The target is a bacterial protein of the Dabb family. The site is a largely helical patch of its surface, against which the starting design, a nanobody, was modelled.

Target sequence: MLSHIVLFWLKPELTETEVQAFREGLEALKTIPTTRGVYIGTPAPTAPRPVIDTSYSIGITVLFDSIADHDAYQVHPAHQGFLKRFGNCWSKVLIYDFM

Starting nanobody: QVQLQESGGGLVQAGGSLRLSCAASGYGFSEYNMAWYRQAPGKEREFVAAIARSGTAVYADSVKGRFTISRDNAKNTVYLQMNSLKPEDTAVYYCAAIIFSERDTYDYWGQGTQVTVSS

Structure prediction before any mutation:
Amino acid sequence: MLSHIVLFWLKPELTETEVQAFREGLEALKTIPTTRGVYIGTPAPTAPRPVIDTSYSIGITVLFDSIADHDAYQVHPAHQGFLKRFGNCWSKVLIYDFM
Amino acid sequence: QVQLQESGGGLVQAGGSLRLSCAASGYGFSEYNMAWYRQAPGKEREFVAAIARSGTAVYADSVKGRFTISRDNAKNTVYLQMNSLKPEDTAVYYCAAIIFSERDTYDYWGQGTQVTVSS
């Protein structure tokens, strides 16, 4: 099981409509058949702690059964289309891949 | 920078086969995700197949089972083996390299090669 975690810092000049379109773009990644699970959200309202980073705008967790399934996801036209359409929406991105 | 050159297109009878090649120049080919797209007259360019740098392949439903994408990193070349060709496969076929950087996604495209399938 591969956990693929992506945290986005969206550009502050995006409108509410553009942020919603970005979120809908992430939701469309659920259609990619090699994913085991796709979960999308914003910083959760858990009790604040210094070790909790809530500075990102939106996050996505994608679970895969294998690295091969991850690689198929990466080259899938829906994922490439997301990157082409929305790749200019963030100022920063961090990715954590763990197994 | 990547420059891509397709070859291997031509005229073929329905049911026949062709193998397309895409030669890449520049550095770092083994790190690229590579794809084939096609465009028929009056239609939008459509996805055909992609191959990850690891060798994992993805296919459009319309070509699955008939087309095979492969890569040879030693020759900086991507191939598309097209079997059981149909008139609907008639199009200009484009090779693409997709490179993701931290800030941008770059698409590099070849000039295309014509495939014509006669009935």
């Amino acid at each position: 099981m591969l956990s693929h975690i992506v945290l986005f810092w969206l550009k502050p000049e995006l409108t509410e409509t553009e942020v919603q379109a970005f979120r809908e773009g992430l939701e469309a990644l659920k259609t990619i058949p090699t994913t085991r699970g796709v979960y999308i959200g914003t910083p959760a309202p858990t009790a604040p702690r210094p070790v909790i980073d809530t500075s990102y705008s939106i996050g996505i967790t994608v679970l895969f059964d294998s690295i091969a399934d991850h690689d198929a996801y990466q080259v899938h036209p829906a994922h490439q289309g997301f990157l082409k359409r929305f790749g200019n929406c963030w100022s920063k991105v961090l990715i954590y891949d763990f197994m | 920078q990547v420059q891509l050159q397709e070859s291997g297109g031509g005229l073929v009878q329905a049911g026949g086969s062709l193998r397309l090649s895409c030669a890449a120049s520049g550095y770092g080919f083994s790190e690229y995700n590579m794809a084939w797209y096609r465009q028929a007259p009056g239609k939008e360019r459509e996805f055909v197949a992609a191959i990850a740098r690891s060798g994992t392949a993805v296919y459009a439903d319309s070509v699955k089972g008939r087309f095979t994408i492969s890569r040879d990193n030693a020759k900086n070349t991507v191939y598309l083996q097209m079997n059981s060709l149909k008139p609907e496969d008639t199009a200009v076929y484009y090779c693409a390299a997709i490179i993701f950087s931290e800030r941008d996604t770059y698409d590099y495209w070849g000039q295309g090669t014509q495939v014509t399938v006669s009935s």

Every structure and binding outcome here was computed, with no measurement behind it. Numbering is sequential along each chain and follows no antibody scheme.

At the start, the binder's Asn33, Ala50 and Val58 gathered around target Val75, with framework Phe47 against target Pro77. In CDR2, Ser54 hydrogen-bonded to target Asp71, and Thr56 lay over target Asp71 and Ala72. In CDR3, Ile98 met target Gln80, Phe100 rested on target Leu83, and Asp107 formed a salt bridge with target Lys84. All swaps were made in the binder, each on the running best.

## Candidate 1: Arg103Tyr and Thr105Gln

The thing to know about Arg103Tyr with Thr105Gln is that the pair left predicted binding about where it was. In CDR3, position 103 traded a glancing contact with target Gly87 for an equally light one with Trp90, while Gln105 settled against target Leu83, which threonine had only brushed. The swaps may have been individually neutral or may have cancelled out. The start remained the running best.

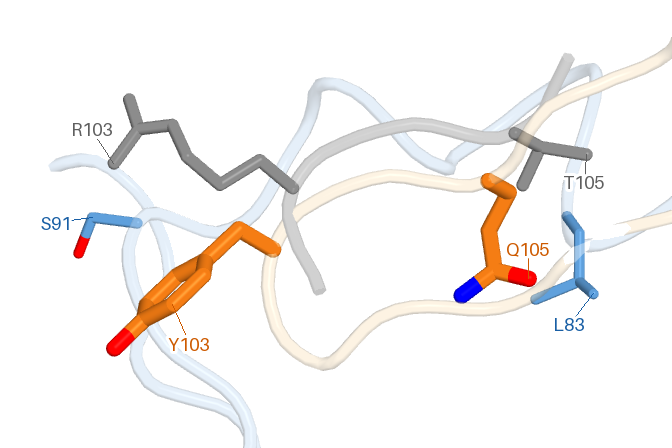
Arg103Tyr and Thr105Gln near target Leu83 and Ser91, with old side chains in gray, new ones in orange and target residues in blue. The close-ups each come from a single predicted structure, whose polar contacts are dashed; the text counts only contacts that most of the models share.

## Candidate 2: Asn33Leu

With Asn33Leu, the binder was predicted to engage the target far less readily. Asn33, in CDR1, had rested against target Val75, and with leucine there the nanobody could not be placed reliably. Leucine seems a natural partner for valine, so I suspect its bulkier, branched end did not fit the space. Asn33 stayed.

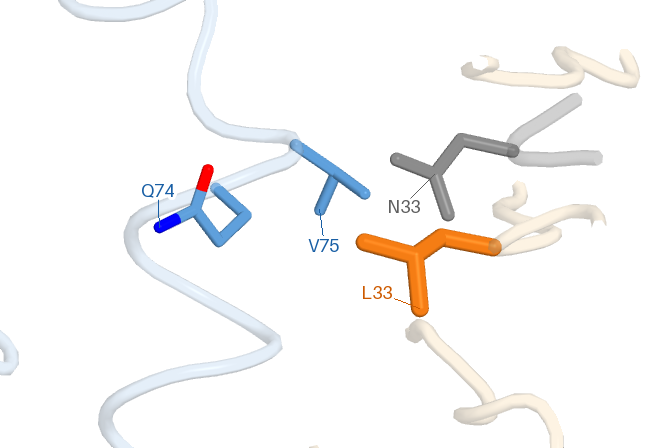
Asn33Leu beside target Gln74 and Val75.

## Candidate 3: Phe100Asn

The Phe100Asn variant's computed affinity improved over the running best. The CDR3 phenylalanine had leaned on target Leu83, whereas asparagine only grazed target Gln74, so the contacts do not explain the gain. A small amide may simply have suited a spot next to a glutamine better than a large ring did. The swap was carried forward.

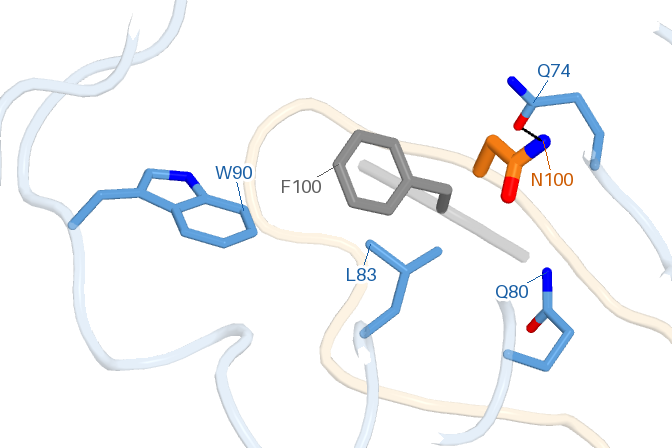
Phe100Asn among target Gln74, Gln80, Leu83 and Trp90.

## Candidate 4: Val58Ala

Following Val58Ala, predicted binding was sharply reduced. In the running best, this CDR2 valine lay across target Ala72, Val75 and His76; the alanine variant had no dependable binding mode. Removing two methyl groups probably left a gap in the nonpolar packing against the helix. Val58 was retained.

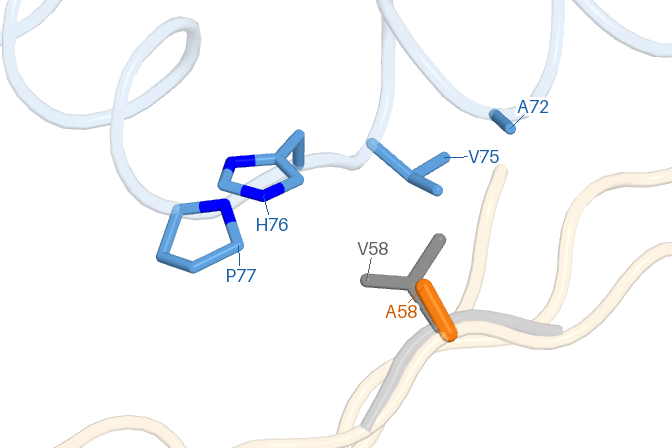
Val58Ala laid onto the earlier design's pose, with target Ala72, Val75, His76 and Pro77.

## Candidate 5: Thr56Arg and Val58Phe

Thr56Arg with Val58Phe came out as probably much looser than the running best in the prediction. Both CDR2 residues had touched target Ala72, with Val58 also reaching target Val75 and His76, and the variant gave no convincing complex. Large side chains could have crowded this close approach, though neither swap can be blamed alone. Both were dropped.

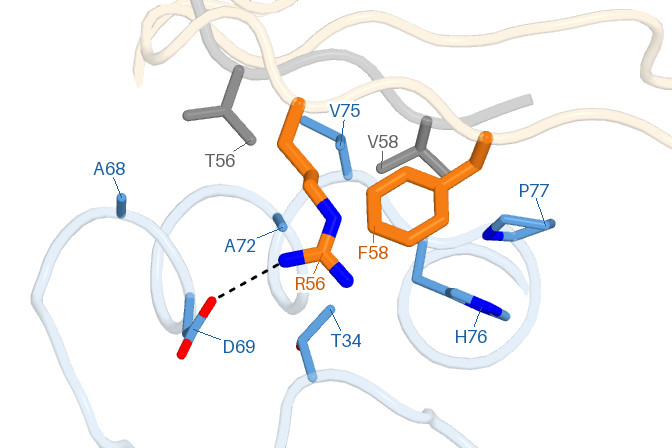
Thr56Arg and Val58Phe with target residues including Ala68, Ala72, Val75 and His76.

## Candidate 6: Arg103His

The point about Arg103His is that it weakened the predicted interaction. In the running best, Arg103 of CDR3 hydrogen-bonded to the backbone of target Ser91, while histidine merely skimmed target Trp90 and Val93. The shorter side chain presumably lacked the reach for that bond, and arginine was kept.

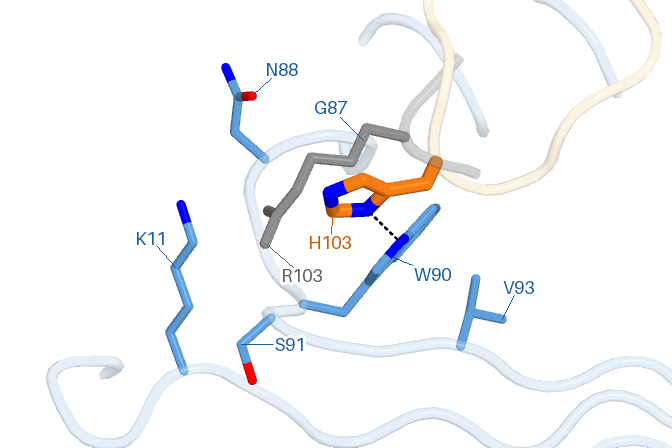
Arg103His near target Gly87, Trp90, Ser91 and Val93.

## Candidate 7: Asn100Val

Carrying Asn100Val, the nanobody was expected to bind less readily. Asparagine's faint contact with target Gln74 gave way to faint contacts with Gln74, Gln80 and Leu83. Valine apparently gave up a polar group without gaining any firm packing in return. The running best was unchanged.

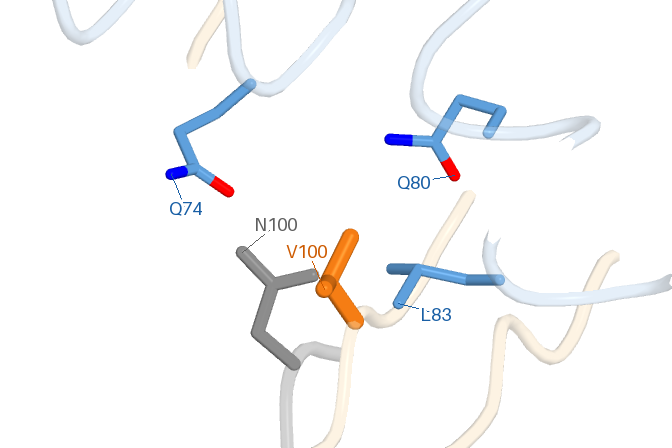
Asn100Val beside target Gln74, Gln80 and Leu83.

## Candidate 8: Asp104Gly

Modelled affinity for the Asp104Gly variant rose above that of the running best. The CDR3 aspartate had pressed against target Leu83, whereas glycine sat lightly by Leu83, Gly87 and Trp90. The binder's Asn100 now hydrogen-bonded to target Gln80 and packed against Leu83, and binder Thr56 picked up contact with target Asp71. Meanwhile, binder Ala52 and Ile98 eased away from target Asp71 and Gln80, respectively.

My reading is that taking a carboxylate off a hydrophobic side chain, and freeing the backbone, let the loop seat better. Gly104 joined Asn100 in the running best.

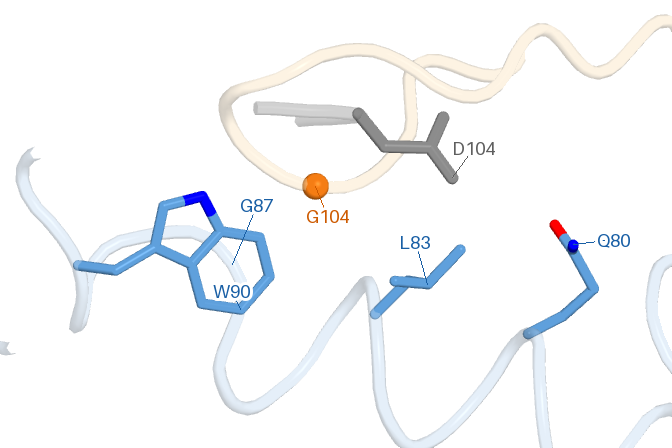
Asp104Gly among target Gln80, Leu83, Gly87 and Trp90.

## Candidate 9: Arg103Gly

After Arg103Gly, computed binding was reduced. Arginine by now only brushed target Gly87, Asn88 and Trp90, and glycine lost just the touch on Trp90. Such light contacts explain little, though adjacent glycines may have left CDR3 too mobile. The swap was not kept.

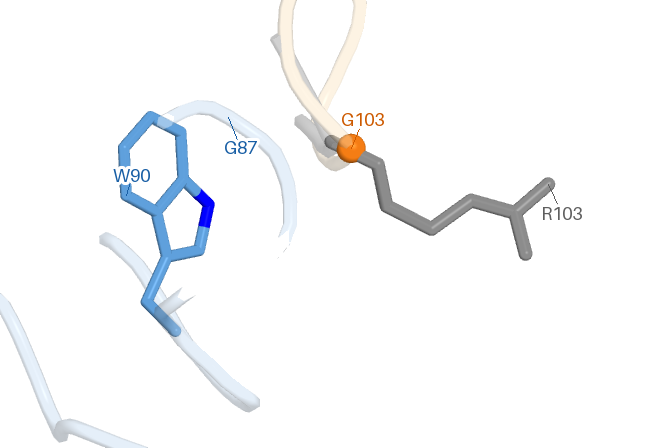
Arg103Gly near target Gly87 and Trp90.

## Candidate 10: Asn100Thr

Asn100Thr was flagged by the prediction as probably far looser than the running best. Threonine still lay against target Leu83 but lost asparagine's hydrogen bonds to target Gln74 and Gln80. Binder Thr105 also lost its bond to target Gln80 and its packing against Lys84, and binder Arg103 came near the like charge of target Lys11. Renewed contact between binder Ile98 and target Gln80 did not compensate. The amide seemed to help organize the loop, and Asn100 stayed.

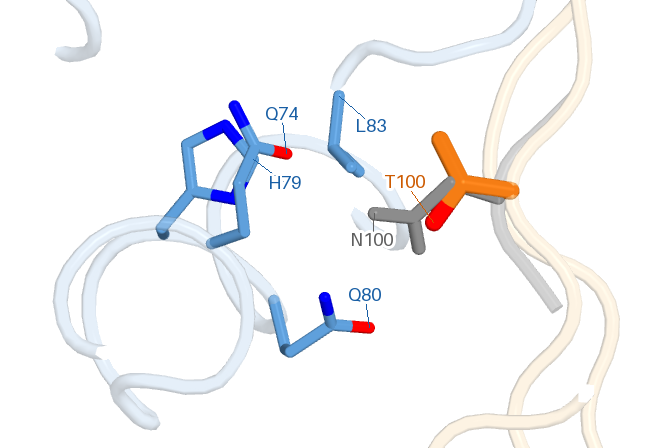
Asn100Thr among target Gln74, His79, Gln80 and Leu83.

## Candidate 11: Gly104Ala

The thing to know about Gly104Ala is that it weakened the modelled interaction. Alanine kept a light touch on target Leu83 but left Gly87 and Trp90. Binder Thr105 lost its hydrogen bond to target Gln80, although binder Arg103 gained one to the backbone of target Trp90 and binder Val58 met target His76. Even a methyl group appeared to reseat the loop unfavorably, so glycine remained.

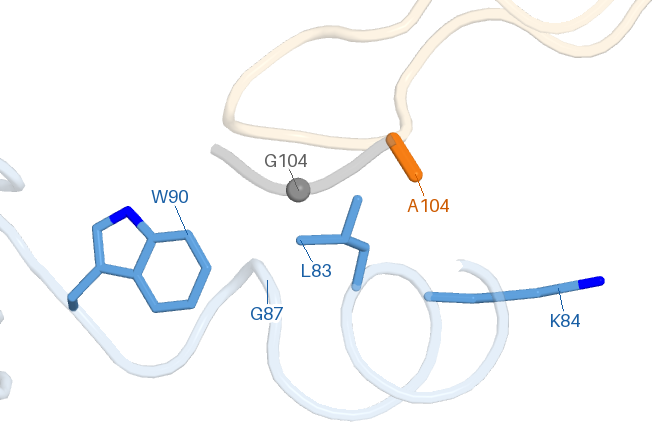
Gly104Ala near target Leu83, Lys84, Gly87 and Trp90.

## Candidate 12: Arg103Leu

With Arg103Leu in place, the nanobody was predicted to bind less readily. Leucine grazed target Gly87 and Trp90 as arginine had, losing only a slight contact with Asn88. That small difference does not account for the decline. Arg103 was retained.

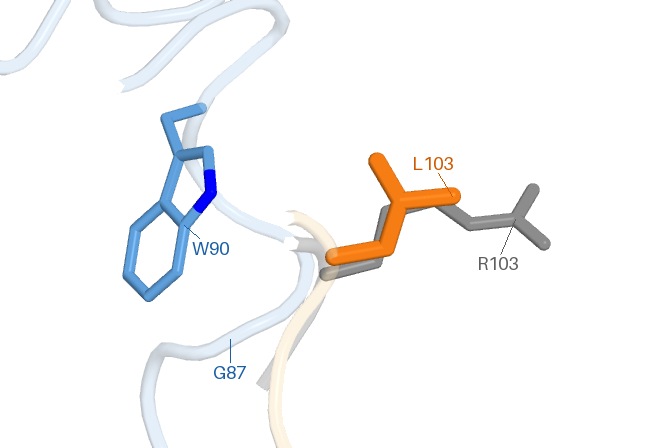
Arg103Leu beside target Gly87 and Trp90.

## Candidate 13: Thr56Val and Ile98Phe

For the variant combining Thr56Val and Ile98Phe, computed affinity improved over the running best. In CDR2, Val56 kept threonine's contacts with target Asp71 and Ala72 and added Ala68. In CDR3, Phe98 lay against target Val75 and Gln80, where isoleucine had scarcely reached Gln80. Binder Asn100 also gained a hydrogen bond to the backbone of target Gln74.

A methyl in place of a hydroxyl plausibly suited the alanine patch, and a ring could span more of the helical surface, but the credit cannot be divided. Both swaps were carried forward.

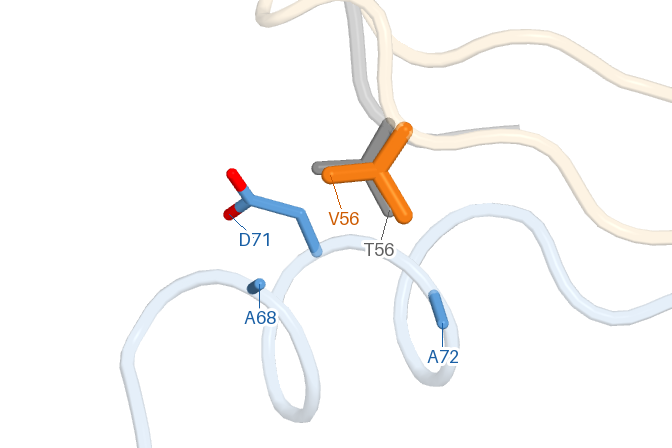
Thr56Val against target Ala68, Asp71 and Ala72.

## Candidate 14: Ala52Asp

Following Ala52Asp, predicted binding fell steeply. The CDR2 alanine had sat just within reach of target Asp71 and Val75, and the aspartate variant found no reliable placement. Repulsion from target Asp71 may have contributed, as may the added bulk. Ala52 stayed.

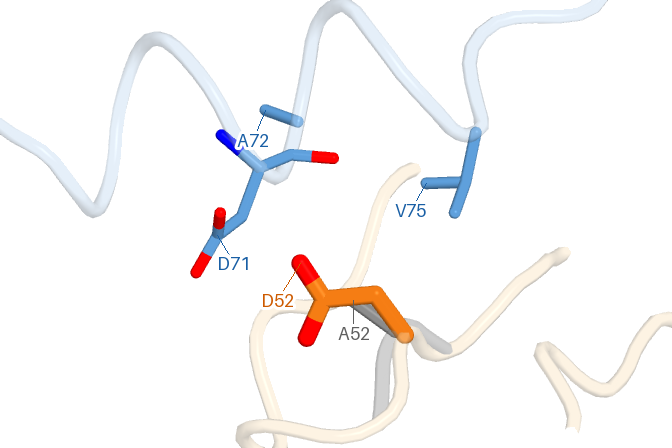
Ala52Asp laid onto the earlier design's pose, with target Asp71, Ala72 and Val75.

## Candidate 15: Phe98His

Phe98His was modelled as probably looser than the running best. Histidine held on to target Gln80 but lost Val75, and binder Asn100 lost its bond to the backbone of target Gln74. This suggested that the larger, nonpolar ring was useful for covering the valine. Phe98 was kept.

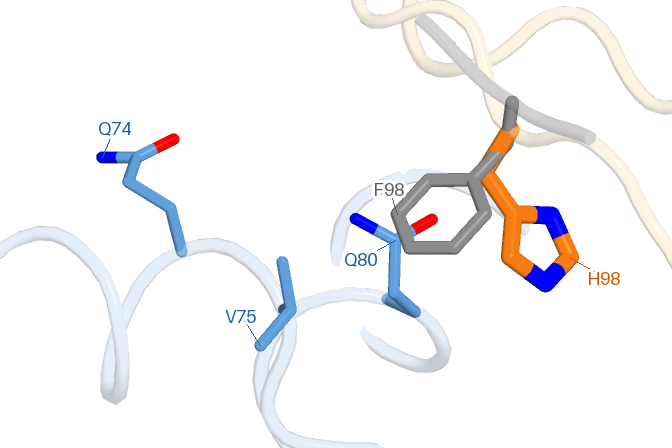
Phe98His beside target Gln74, Val75 and Gln80.

## Candidate 16: Ala50Phe

What matters about Ala50Phe is that it greatly weakened the predicted interaction. The methyl of this CDR2 alanine had already met target Val75, and with phenylalanine no credible complex emerged. There was probably no room for a ring between the two surfaces. The swap was dropped.

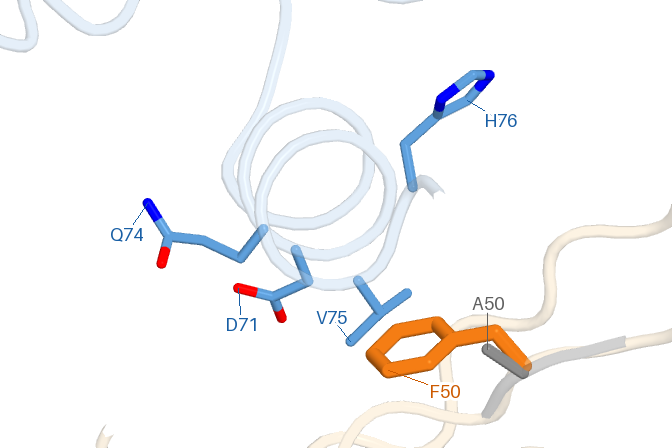
Ala50Phe laid onto the earlier design's pose, with target Asp71, Gln74, Val75 and His76.

## Candidate 17: Ala52Thr

Given Ala52Thr, the nanobody was expected to bind far less readily. Threonine made fuller contact than alanine, against target Asp71, Ala72 and Val75, but the binder shifted. Its Arg53 gained a salt bridge to target Asp71, and its Phe98 and Tyr106 met target Gln74 and Gln80, respectively. In exchange, its Ser54 lost the hydrogen bond to target Asp71, and its Val56 came off target Ala68 and Asp71. I infer that the extra bulk levered CDR2 out of a better seat. Alanine remained.

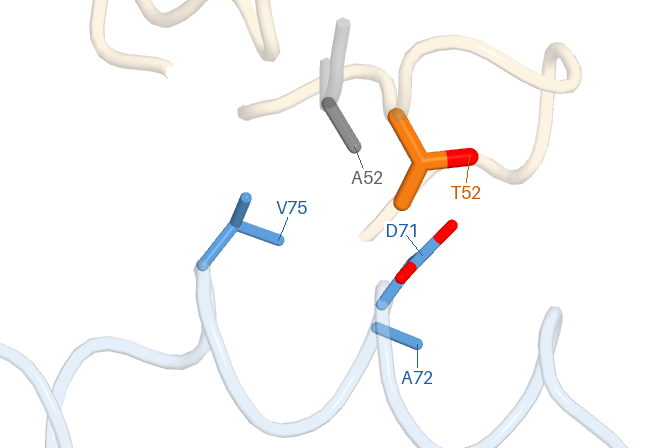
Ala52Thr beside target Asp71, Ala72 and Val75.

## Candidate 18: Asn100Thr

With Asn100Thr made on the design carrying Val56 and Phe98, computed affinity declined relative to the running best. Threonine again preserved packing against target Leu83 while losing the hydrogen bonds to Gln74 and Gln80, now including the bond to the Gln74 backbone. The penalty was milder than before, perhaps because packing elsewhere cushioned it. Asn100 was retained.

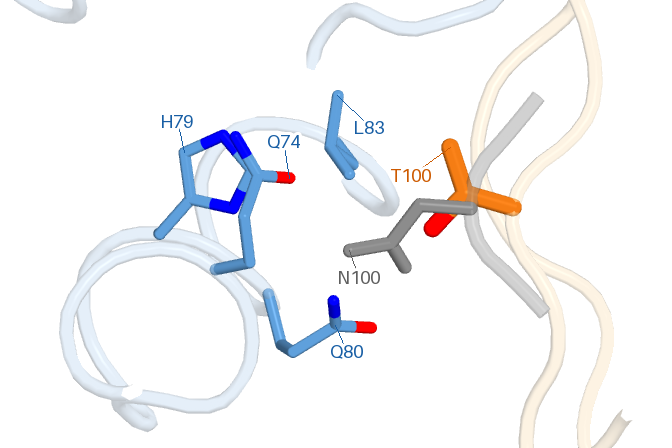
Asn100Thr with target Gln74, His79, Gln80 and Leu83.

## Candidate 19: Ala52Leu

After Ala52Leu, modelled binding was greatly reduced. Alanine's light contacts with target Asp71 and Val75 gave way to a complex too uncertain to interpret. Charged, polar and nonpolar replacements had now all fared badly here, pointing to size as the likely common cause. The running best stood.

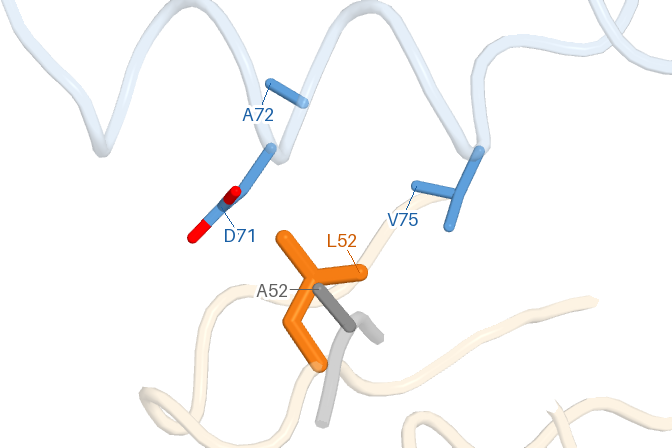
Ala52Leu with target Asp71, Ala72 and Val75.

## The overall best design

Candidate 13 was the overall best, carrying Thr56Val, Ile98Phe, Phe100Asn and Asp104Gly. It was predicted to bind far better than the start, with a confidently modelled interface.

Final sequence: QVQLQESGGGLVQAGGSLRLSCAASGYGFSEYNMAWYRQAPGKEREFVAAIARSGVAVYADSVKGRFTISRDNAKNTVYLQMNSLKPEDTAVYYCAAFINSERGTYDYWGQGTQVTVSS

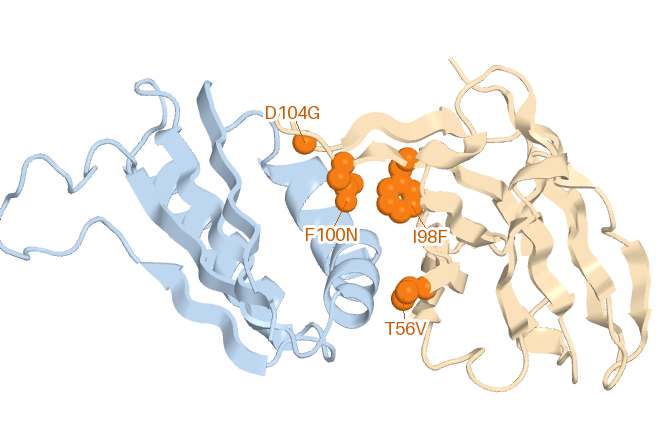
The whole final complex, with the target in pale blue, the binder in pale orange and side chains that differ from the start as orange spheres.

## What this target wants from a binder

The predictions favored a snug, mostly nonpolar enclosure for target Val75, built from binder Asn33, Ala50, Val58 and Phe98. Binder Val56 extended that surface to target Ala68, though its benefit was never separated from that of Phe98. Positions 50 and 52 of the binder did best with alanine, and 58 with a medium-sized valine.

In CDR3, they favored asparagine at 100 for hydrogen bonding to target Gln74 and Gln80, and glycine at 104. Arginine at 103 outperformed histidine, glycine and leucine for reasons the contacts left unclear. Binder Thr105 bonded to target Gln80 and lay against Leu83 and Lys84. The binder's Phe47, Ser54, Glu102 backbone and Asp107 met target Pro77, Asp71, Trp90 and Lys84, respectively, but those positions were never varied.

The predictions argued against added bulk at binder positions 50 and 52, leucine at 33, trimming 58, histidine at 98, replacing the amide at 100, and a side chain at 104. Above all, they favored keeping side chains small where the surfaces came close, since a light contact did not mean there was room to fill.